# A nanobody against an RND efflux adaptor subunit

The target is the periplasmic adaptor subunit of an RND efflux transporter from Pseudomonadota, possibly a single domain of it: MANADRRWHSTHGVQLRRMWGIDIVSVRPVSSGYMLAFTYRVLDAKKAAPLMEKTNRPYLIDEVTGARLAVPAMENVGELRQAVAPQSDRNYYMIFGNPGKLVQPGGRVSVVIGNFRADGLTVD

The starting nanobody (VHH), of 116 residues: QVQLVESGGGLVQPRGSLRLSCAASGFTSPIRFMSWYRQAPGKEREMVSTIFLRDGITNYSDSVKGRFTISRDNAKNTVYLHMNSLKPEDTAVYYCNAFNDEEDPWGQGTQVTVSS

Folding the sequences together gives this model.
Amino acid sequence: MANADRRWHSTHGVQLRRMWGIDIVSVRPVSSGYMLAFTYRVLDAKKAAPLMEKTNRPYLIDEVTGARLAVPAMENVGELRQAVAPQSDRNYYMIFGNPGKLVQPGGRVSVVIGNFRADGLTVD
Amino acid sequence: QVQLVESGGGLVQPRGSLRLSCAASGFTSPIRFMSWYRQAPGKEREMVSTIFLRDGITNYSDSVKGRFTISRDNAKNTVYLHMNSLKPEDTAVYYCNAFNDEEDPWGQGTQVTVSS
Repeated sequence: MANADRRWHSTHGVQLRRMWGIDIVSVRPVSSGYMLAFTYRVLDAKKAAPLMEKTNRPYLIDEVTGARLAVPAMENVGELRQAVAPQSDRNYYMIFGNPGKLVQPGGRVSVVIGNFRADGLTVD
Repeated sequence: QVQLVESGGGLVQPRGSLRLSCAASGFTSPIRFMSWYRQAPGKEREMVSTIFLRDGITNYSDSVKGRFTISRDNAKNTVYLHMNSLKPEDTAVYYCNAFNDEEDPWGQGTQVTVSS
């Protein structure tokens, strides 16, 4: 179980581009910290499309407490791909509720969407 | 300068209805999403509803699902909160919030009071 799991975690940045067609831009508090915005850039809409399937309910994990935060809303990547041509506006958002402002700047979080997992993200 | 102006609050009887409006102006970049929050005295501000302006995808807190509807008029940079079947526990100041990649300002708030 060791090397494949460790290699995935240690190289997940490279794997994100290769497998999922995205770069992660940030996780940041918005709405005065009552929400967290996970911002990503889509490089390949076809590879990124599974991240938007309704059956893959996204959640964010506070790595210190294990608390799970759910997505109240997210943008539809598939429709934006049909809007044609690379645009300067290629950032996309998933919004996670943050009741009580549980997750603070400097916190560590993981984002999970079906088989996609990004660990060790620092909240800006 | 960026501004959000809420309107439409007031005093209403239980099971009544209200329509809140939030007009946005002064944004130099497209607004990505707008949200309604509310805050009752002595309580923390909580999300009520959010709408993505590009594709119209909406979300609601469990406490308002089926009773409240968020909608948009992109031509006017305005969102609405249609509140039906109001309950005394919906009494709060309702705030509008918007996000455009650079800023996430708040409106001044509009008071909704549901008398029992």

Numbering runs sequentially along each chain rather than by an antibody scheme. Every structure and binding outcome here is computed, not measured.

## The site

The target's strands present Arg28, Val30, Met35, Tyr93 and Ile95. One neighbouring loop carries Ser31, Ser32 and Tyr34, and another includes Pro72 through Asn76. The nanobody meets the strands with CDR1 and CDR3, the Pro72 loop mainly with CDR2, and the Ser31 loop with CDR3 and its framework residues Tyr37, Glu44, Arg45 and Trp106.

Each mutant is made from, and compared with, the baseline, meaning the best design up to that point.

## CDR1, CDR2 and the Pro72 loop

The first mutant combines Arg32 to Ser in CDR1 with Arg54 to Leu and Asn59 to Met in CDR2, and its predicted affinity is far lower. In the baseline, Arg32 forms a salt bridge with target Asp89 and rests on Tyr93, while Arg54 only grazes the surface. Asn59 lies against target Pro72 and Ala73 and hydrogen bonds to the Pro72 backbone. The mutant cannot be placed reliably on the target. Lost polar interactions may be responsible, but the three substitutions cannot be separated.

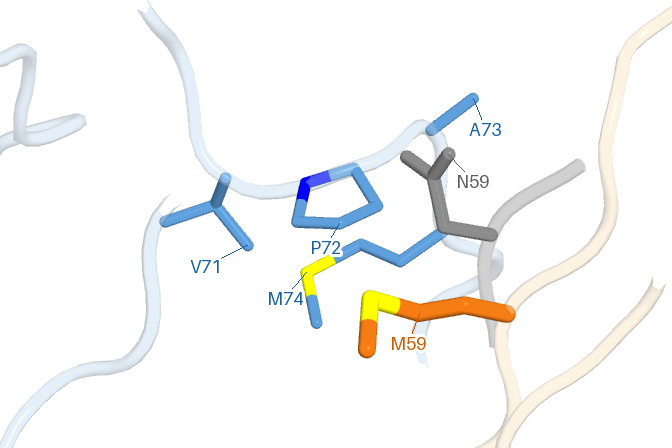
Asn59 to Met is shown beside target Pro72, Ala73 and Met74, with the old side chain gray, the new one orange and target residues blue. Each close-up shows one of several predicted models, with close polar atoms joined by dashes; the discussion ignores those that don't recur across predictions.

Phe52 to Leu, in CDR2, gives a poorer predicted binder. The phenyl ring spans target Ala73, Met74, Glu75 and Ile95, bridging loop and strand. With leucine, the nanobody shifts and position 52 meets target Leu80 instead, as do binder Thr50 and Asn59. Binder Tyr37 leaves target Met35, Phe99 leaves target Tyr93, and Asp55 loses its hydrogen bond to the target's Asn76 backbone. Hydrophobicity alone seems insufficient here, as the broad ring may set the orientation of the whole nanobody.

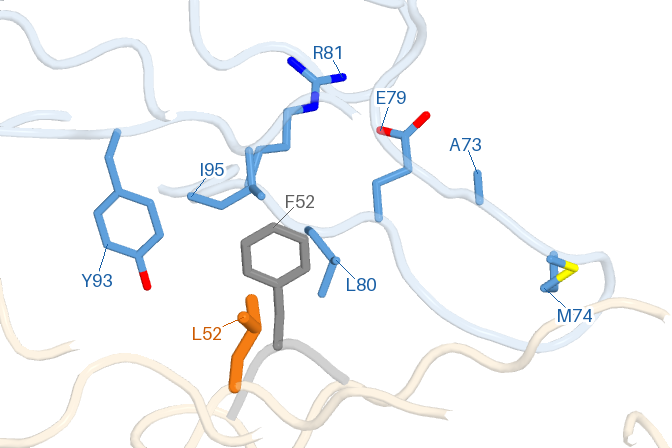
Phe52 to Leu is shown with target Ala73, Met74, Leu80 and Ile95.

Together, Phe33 to Leu in CDR1 and Asp55 to Tyr and Ile57 to Phe in CDR2 are predicted to impair binding severely. Phe33 normally covers target Ile95, Asp55 bonds to the target's Asn76 backbone, and Ile57 just brushes target Met74 and Asn76. No dependable complex emerges, so it is unclear whether the cost lies in removing a central ring or adding bulky ones beside the loop.

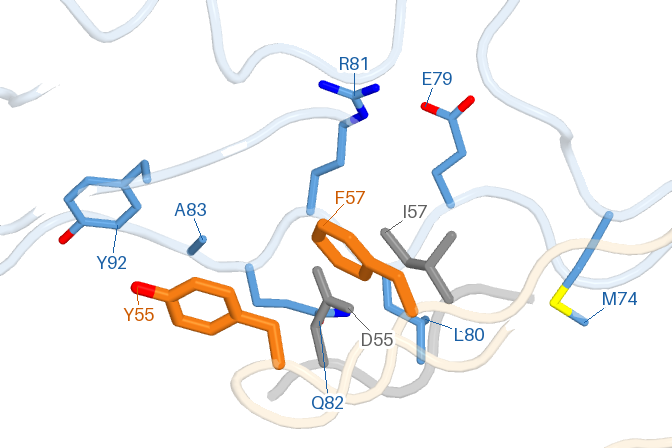
Ile57 to Phe and Asp55 to Tyr appear with target Met74, Glu79, Leu80 and Tyr92.

## CDR3, the Ser31 loop and the central strands

Asp104 to Asn, in CDR3, is predicted to improve binding, and this mutant becomes the baseline. Aspartate touches target Val30 and hydrogen bonds to the backbone of target Ser31. Asparagine keeps that bond but not the Val30 contact, so the local contacts do not explain the gain. One possibility is that a neutral amide is cheaper to withdraw from water than a carboxylate with no positive partner on the target.

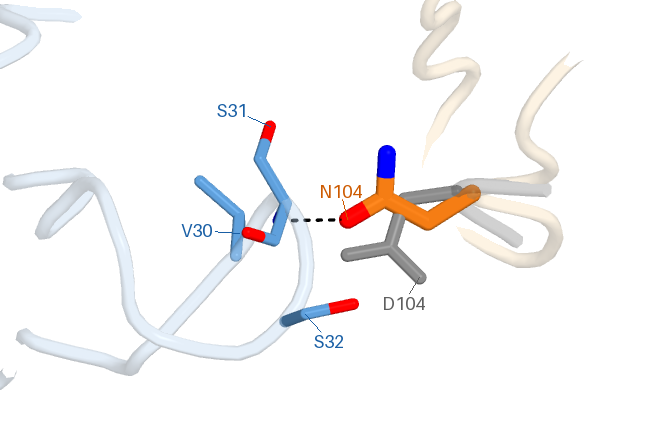
Asp104 to Asn is drawn next to target Val30, Ser31 and Ser32.

Phe52 to Arg, in CDR2, is predicted to destabilize the complex greatly. In this baseline the ring reaches target Tyr93 as well as Ile95 and the stretch from Ala73 to Glu75. The arginine mutant has no trustworthy binding geometry. A flexible, charged side chain is probably a poor replacement for a flat ring against this largely nonpolar patch.

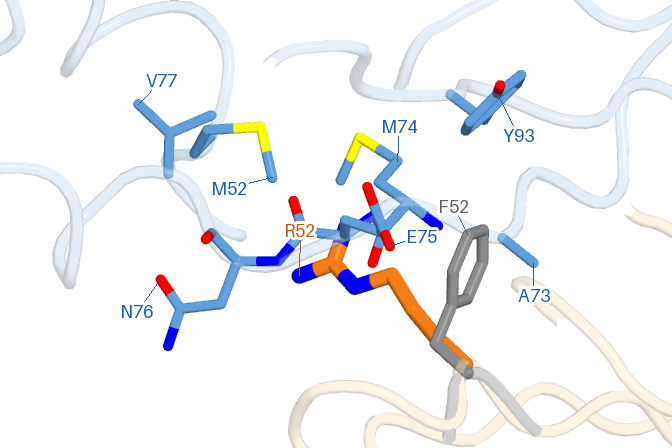
Phe52 to Arg is overlaid on the baseline pose, near target Ala73, Met74, Glu75 and Tyr93.

A mutant carrying Phe33 to Tyr, Asp55 to His and Asp101 to Glu, one in each CDR, is a much poorer predicted binder. Before the change, Phe33 sits on target Ile95 and Asp55 bonds to the target's Asn76 backbone. Asp101 hydrogen bonds to target Tyr93 and makes a backbone hydrogen bond with target Arg28. The new contacts cannot be read with confidence. An added hydroxyl beside Ile95, a longer acid at 101 or the altered bonding group at 55 could each contribute.

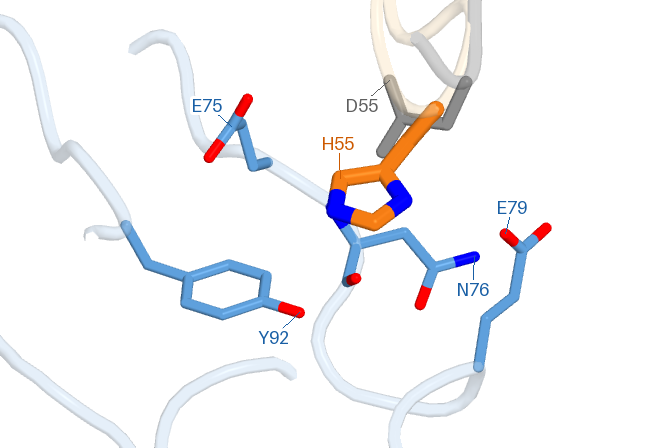
Asp55 to His is superimposed on the baseline pose, with target Glu75, Asn76 and Glu79.

With Asn97 to Ser, at the base of CDR3, predicted affinity is much lower. Asn97 both touches and hydrogen bonds to target Ser31, and the mutant finds no convincing position on the target. Serine can also form hydrogen bonds, but it is shorter, which suggests that the reach and geometry of the amide matter.

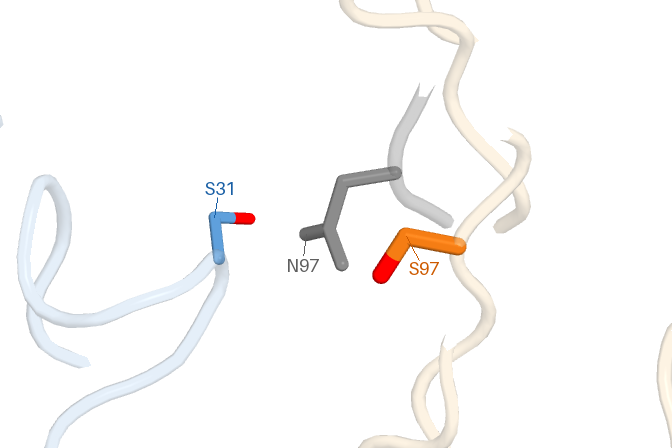
Asn97 to Ser is shown with target Ser31.

Combining Ile57 to Gly in CDR2 with Phe99 to Tyr and Asn104 to Asp in CDR3 lowers predicted affinity. Gly57 gives up the contact that isoleucine makes with target Asn76. Phe99 lies against target Arg28, Val30 and Tyr93, whereas Tyr99 keeps Val30 and hydrogen bonds to Arg28. Asp104 touches target Ser31 and retains the bond to its backbone.

Elsewhere, binder Asp55 comes close to the like charge of target Glu75, and binder Tyr37 no longer rests on Ser31. Binder Glu44 and Arg54 lose their hydrogen bonds to the target backbone at Gly100 and Asp89, respectively. Restoring the less favored aspartate at 104 plausibly contributes, and glycine may loosen CDR2, but neither effect is isolated here.

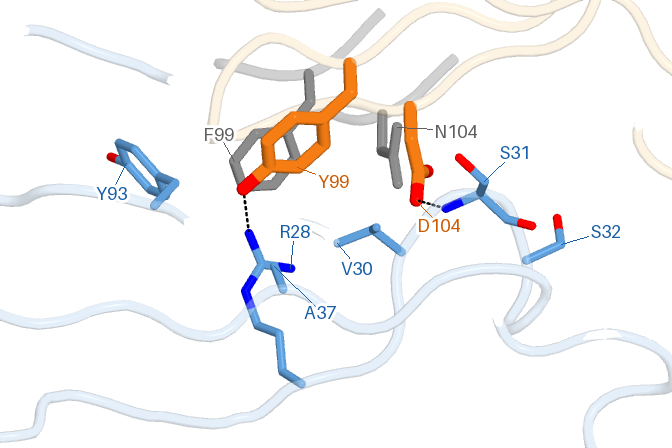
Phe99 to Tyr and Asn104 to Asp are drawn with target Arg28, Val30, Ser31 and Tyr93.

## Around target Tyr93 and Ile95

Arg32 to His and Phe33 to Ile in CDR1, with Asp101 to His in CDR3, are predicted to destabilize the complex strongly. All three positions face the same strand: Arg32 leans on target Tyr93, Asp101 hydrogen bonds to that tyrosine, and Phe33 covers target Ile95. The mutant's placement is too uncertain to interpret, though changing shape and charge across one small patch may disturb packing and hydrogen bonding together.

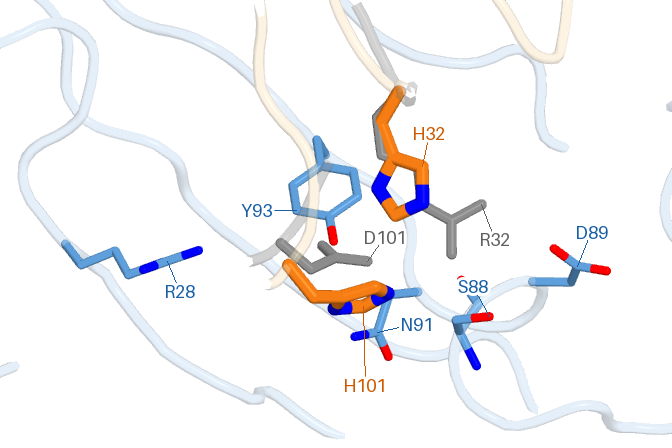
Asp101 to His and Arg32 to His are laid over the baseline pose, near target Arg28, Asp89 and Tyr93.

Arg32 to Gln, Thr50 to Val and Phe99 to Leu, spread over the three CDRs, yield a far poorer predicted binder. In the baseline, Arg32 and Phe99 both contact target Tyr93, Phe99 also meets target Arg28 and Val30, and Thr50 touches target Ala73. There is no reliable model of the new interface. Losing the ring at 99 is a plausible cause, but the other substitutions may matter as much.

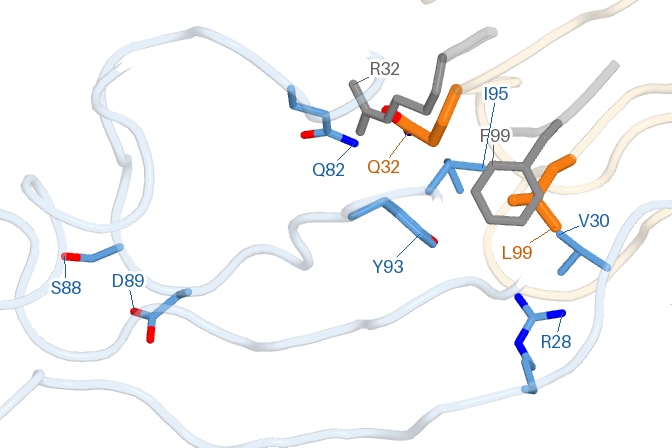
Arg32 to Gln and Phe99 to Leu appear with target Arg28, Val30, Asp89 and Tyr93.

Phe33 to Met, alone in CDR1, sharply reduces predicted affinity. The ring's steady partner is target Ile95, and with methionine the nanobody no longer docks convincingly. Methionine is hydrophobic but narrow and flexible, so the site appears to favor a rigid, nonpolar ring. The mutants containing Leu, Tyr or Ile here fit that reading, although each carries other substitutions.

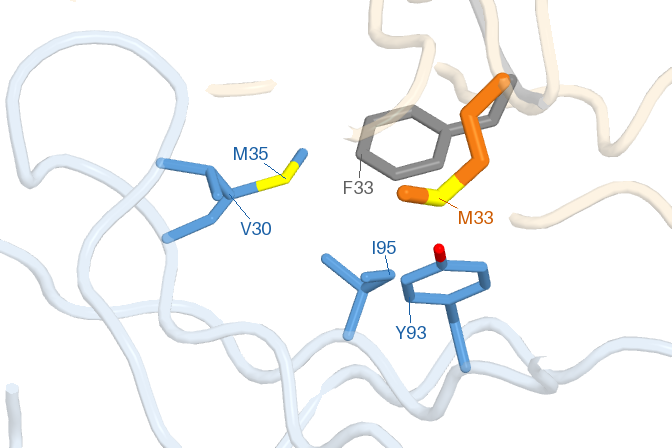
Phe33 to Met is overlaid on the baseline pose, among target Val30, Met35, Tyr93 and Ile95.

## CDR2 and the flanks of the site

Thr50 to Arg, in CDR2, is predicted to impair binding heavily. The compact threonine fits against target Ala73, while the arginine mutant has no well-defined bound position. There is probably too little room for a long side chain, or too little water to satisfy its charge.

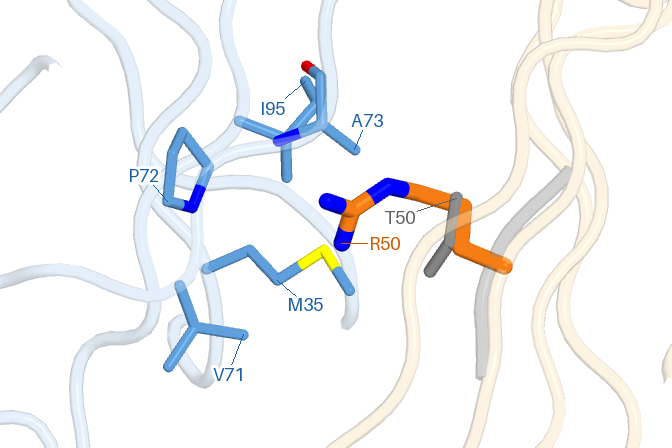
Thr50 to Arg is placed on the baseline pose, beside target Met35, Pro72, Ala73 and Ile95.

Asp55 to Lys, also in CDR2, makes a much poorer predicted binder. Aspartate hydrogen bonds to the backbone of target Asn76, and no contacts can be assigned reliably to lysine. A positive charge might look attractive near target Glu75 and Glu79, but lysine is longer and its charged amine cannot accept a hydrogen bond. A short acceptor may matter more than charge matching, either for meeting the target or for shaping CDR2.

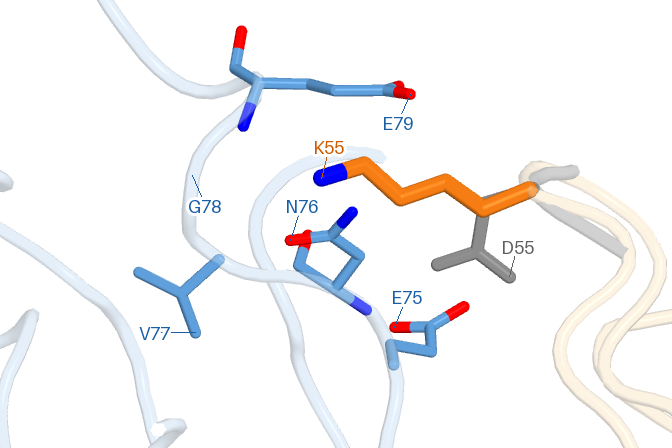
Asp55 to Lys is superimposed on the baseline pose, along target Glu75 through Glu79.

For Thr50 to Asp and Arg54 to Lys in CDR2, plus Asn104 to His in CDR3, predicted affinity is far lower. Baseline Thr50 contacts target Ala73, while Arg54 and Asn104 hydrogen bond to the target backbone at Asp89 and Ser31, respectively. The mutant's arrangement on the target is unresolved. Burying an acid against alanine could be costly, as could disturbing either backbone bond.

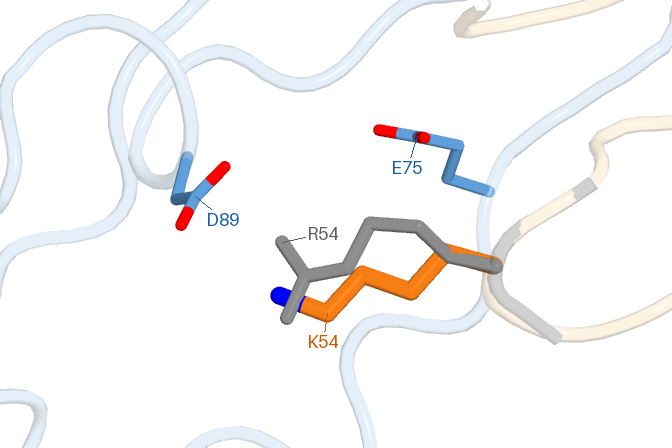
Arg54 to Lys is laid over the baseline pose, with target Glu75 and Asp89.

Phe52 to Ile and Asn59 to Gln in CDR2, joined by Phe99 to Val in CDR3, are predicted to destabilize the complex severely. Smaller, branched side chains replace the ring between the target's Pro72 loop and Ile95 and the ring over target Val30 and Tyr93. The amide that bonds to the Pro72 backbone also moves onto a longer chain. No credible complex results. This agrees with the other mutants at 52, without showing which substitution dominates.

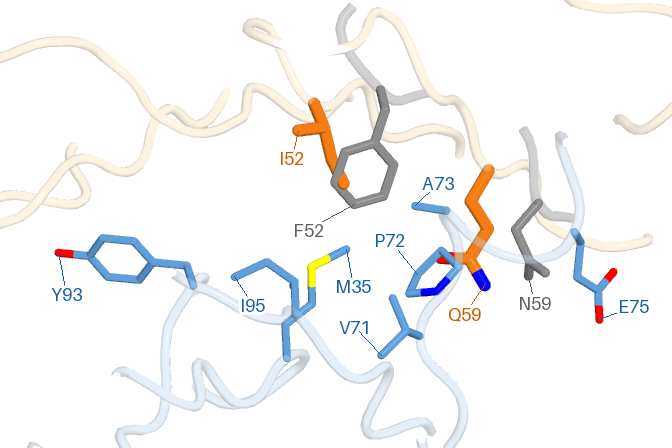
Phe52 to Ile and Asn59 to Gln are shown with target Pro72, Ala73, Glu75 and Ile95.

Leu53 to Ile and Ile57 to Ser in CDR2, joined by Phe99 to Tyr in CDR3, give higher predicted affinity, and all three pass into the baseline. Position 53 has no lasting target contact before or after, and Ser57 stays against target Asn76. Tyr99 keeps target Val30, leaves Tyr93 and hydrogen bonds to Arg28. Binder Tyr37 gains a hydrogen bond to target Ser31, and binder Asn104 now touches Val30. In exchange, Tyr37 leaves target Met35, Phe52 leaves target Tyr93, and Asn59 loses its bond to the Pro72 backbone.

Tyrosine seems suited to position 99 because it keeps the ring and offers arginine a polar partner. However, it also occurs in the poorer mutant with Gly57 and Asp104, so the gain can only be assigned to the combination.

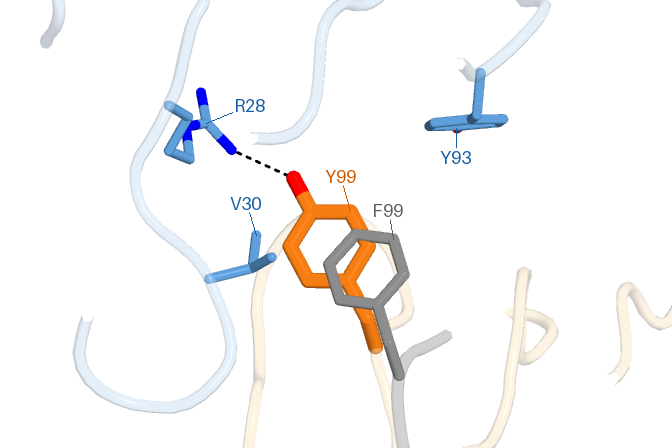
Phe99 to Tyr is drawn with target Arg28, Val30 and Tyr93.

Asn59 to Phe, in CDR2, is predicted to impair binding greatly. In this baseline Asn59 lies along target Ala73 and Met74 and hydrogen bonds to the Met74 backbone. The mutant cannot be positioned with confidence. A phenyl ring cannot make that bond and may crowd the loop, and a preference for a short amide would also fit the mutants containing Met59 or Gln59.

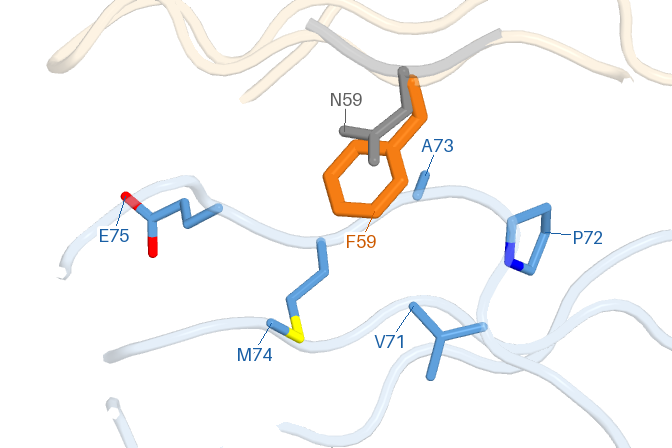
Asn59 to Phe is overlaid on the baseline pose, along target Val71 through Glu75.

## The whole interface

The best design carries Leu53 to Ile, Ile57 to Ser, Phe99 to Tyr and Asp104 to Asn. It is a far better predicted binder than the starting nanobody, with moderate confidence in its modelled interface.

Its sequence: QVQLVESGGGLVQPRGSLRLSCAASGFTSPIRFMSWYRQAPGKEREMVSTIFIRDGSTNYSDSVKGRFTISRDNAKNTVYLHMNSLKPEDTAVYYCNAYNDEENPWGQGTQVTVSS

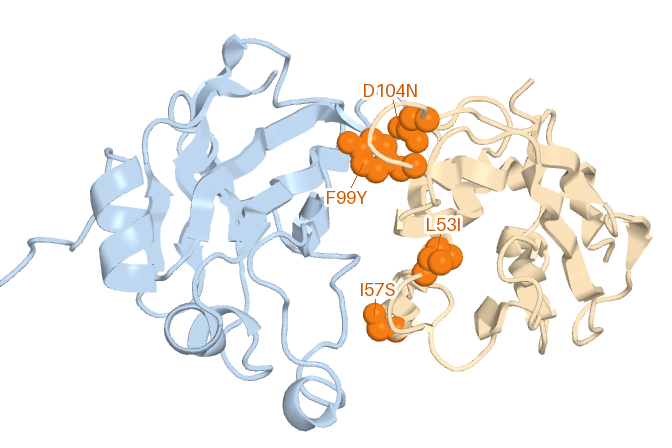
The whole final complex shows the target in pale blue and the binder in pale orange, with side chains that differ from the start as orange spheres.

The predictions favor an aromatic centre in the binder: Phe33 on target Ile95, Phe52 between Ile95 and the Pro72 loop, and a ring at 99 over target Val30. Single substitutions support both phenylalanines, whereas the case for Tyr99 and its bond to target Arg28 rests on combinations.

Around that centre, they favor short polar side chains. Asn97 and a neutral Asn104 bond to target Ser31, Asn59 bonds to the loop backbone, and Thr50 fits against target Ala73. Asp55 is preferred over every replacement tried, although in the final model it sits near target Glu75 without its Asn76 bond, so its role remains uncertain.

Binder Arg32 and Asp101 hydrogen bond to target Tyr93, and Arg54 forms a salt bridge with target Glu75, but none is varied alone. Framework Tyr37, Glu44, Arg45, Met47 and Trp106 cover the target from Ser31 to Met35 and are never varied.

The predictions argue against replacing the central rings with aliphatic or charged side chains, putting long or bulky residues at 50, 55 or 59, and shortening Asn97. What they favor is modest adjustment that preserves the rings and the hydrogen bonds to target Ser31.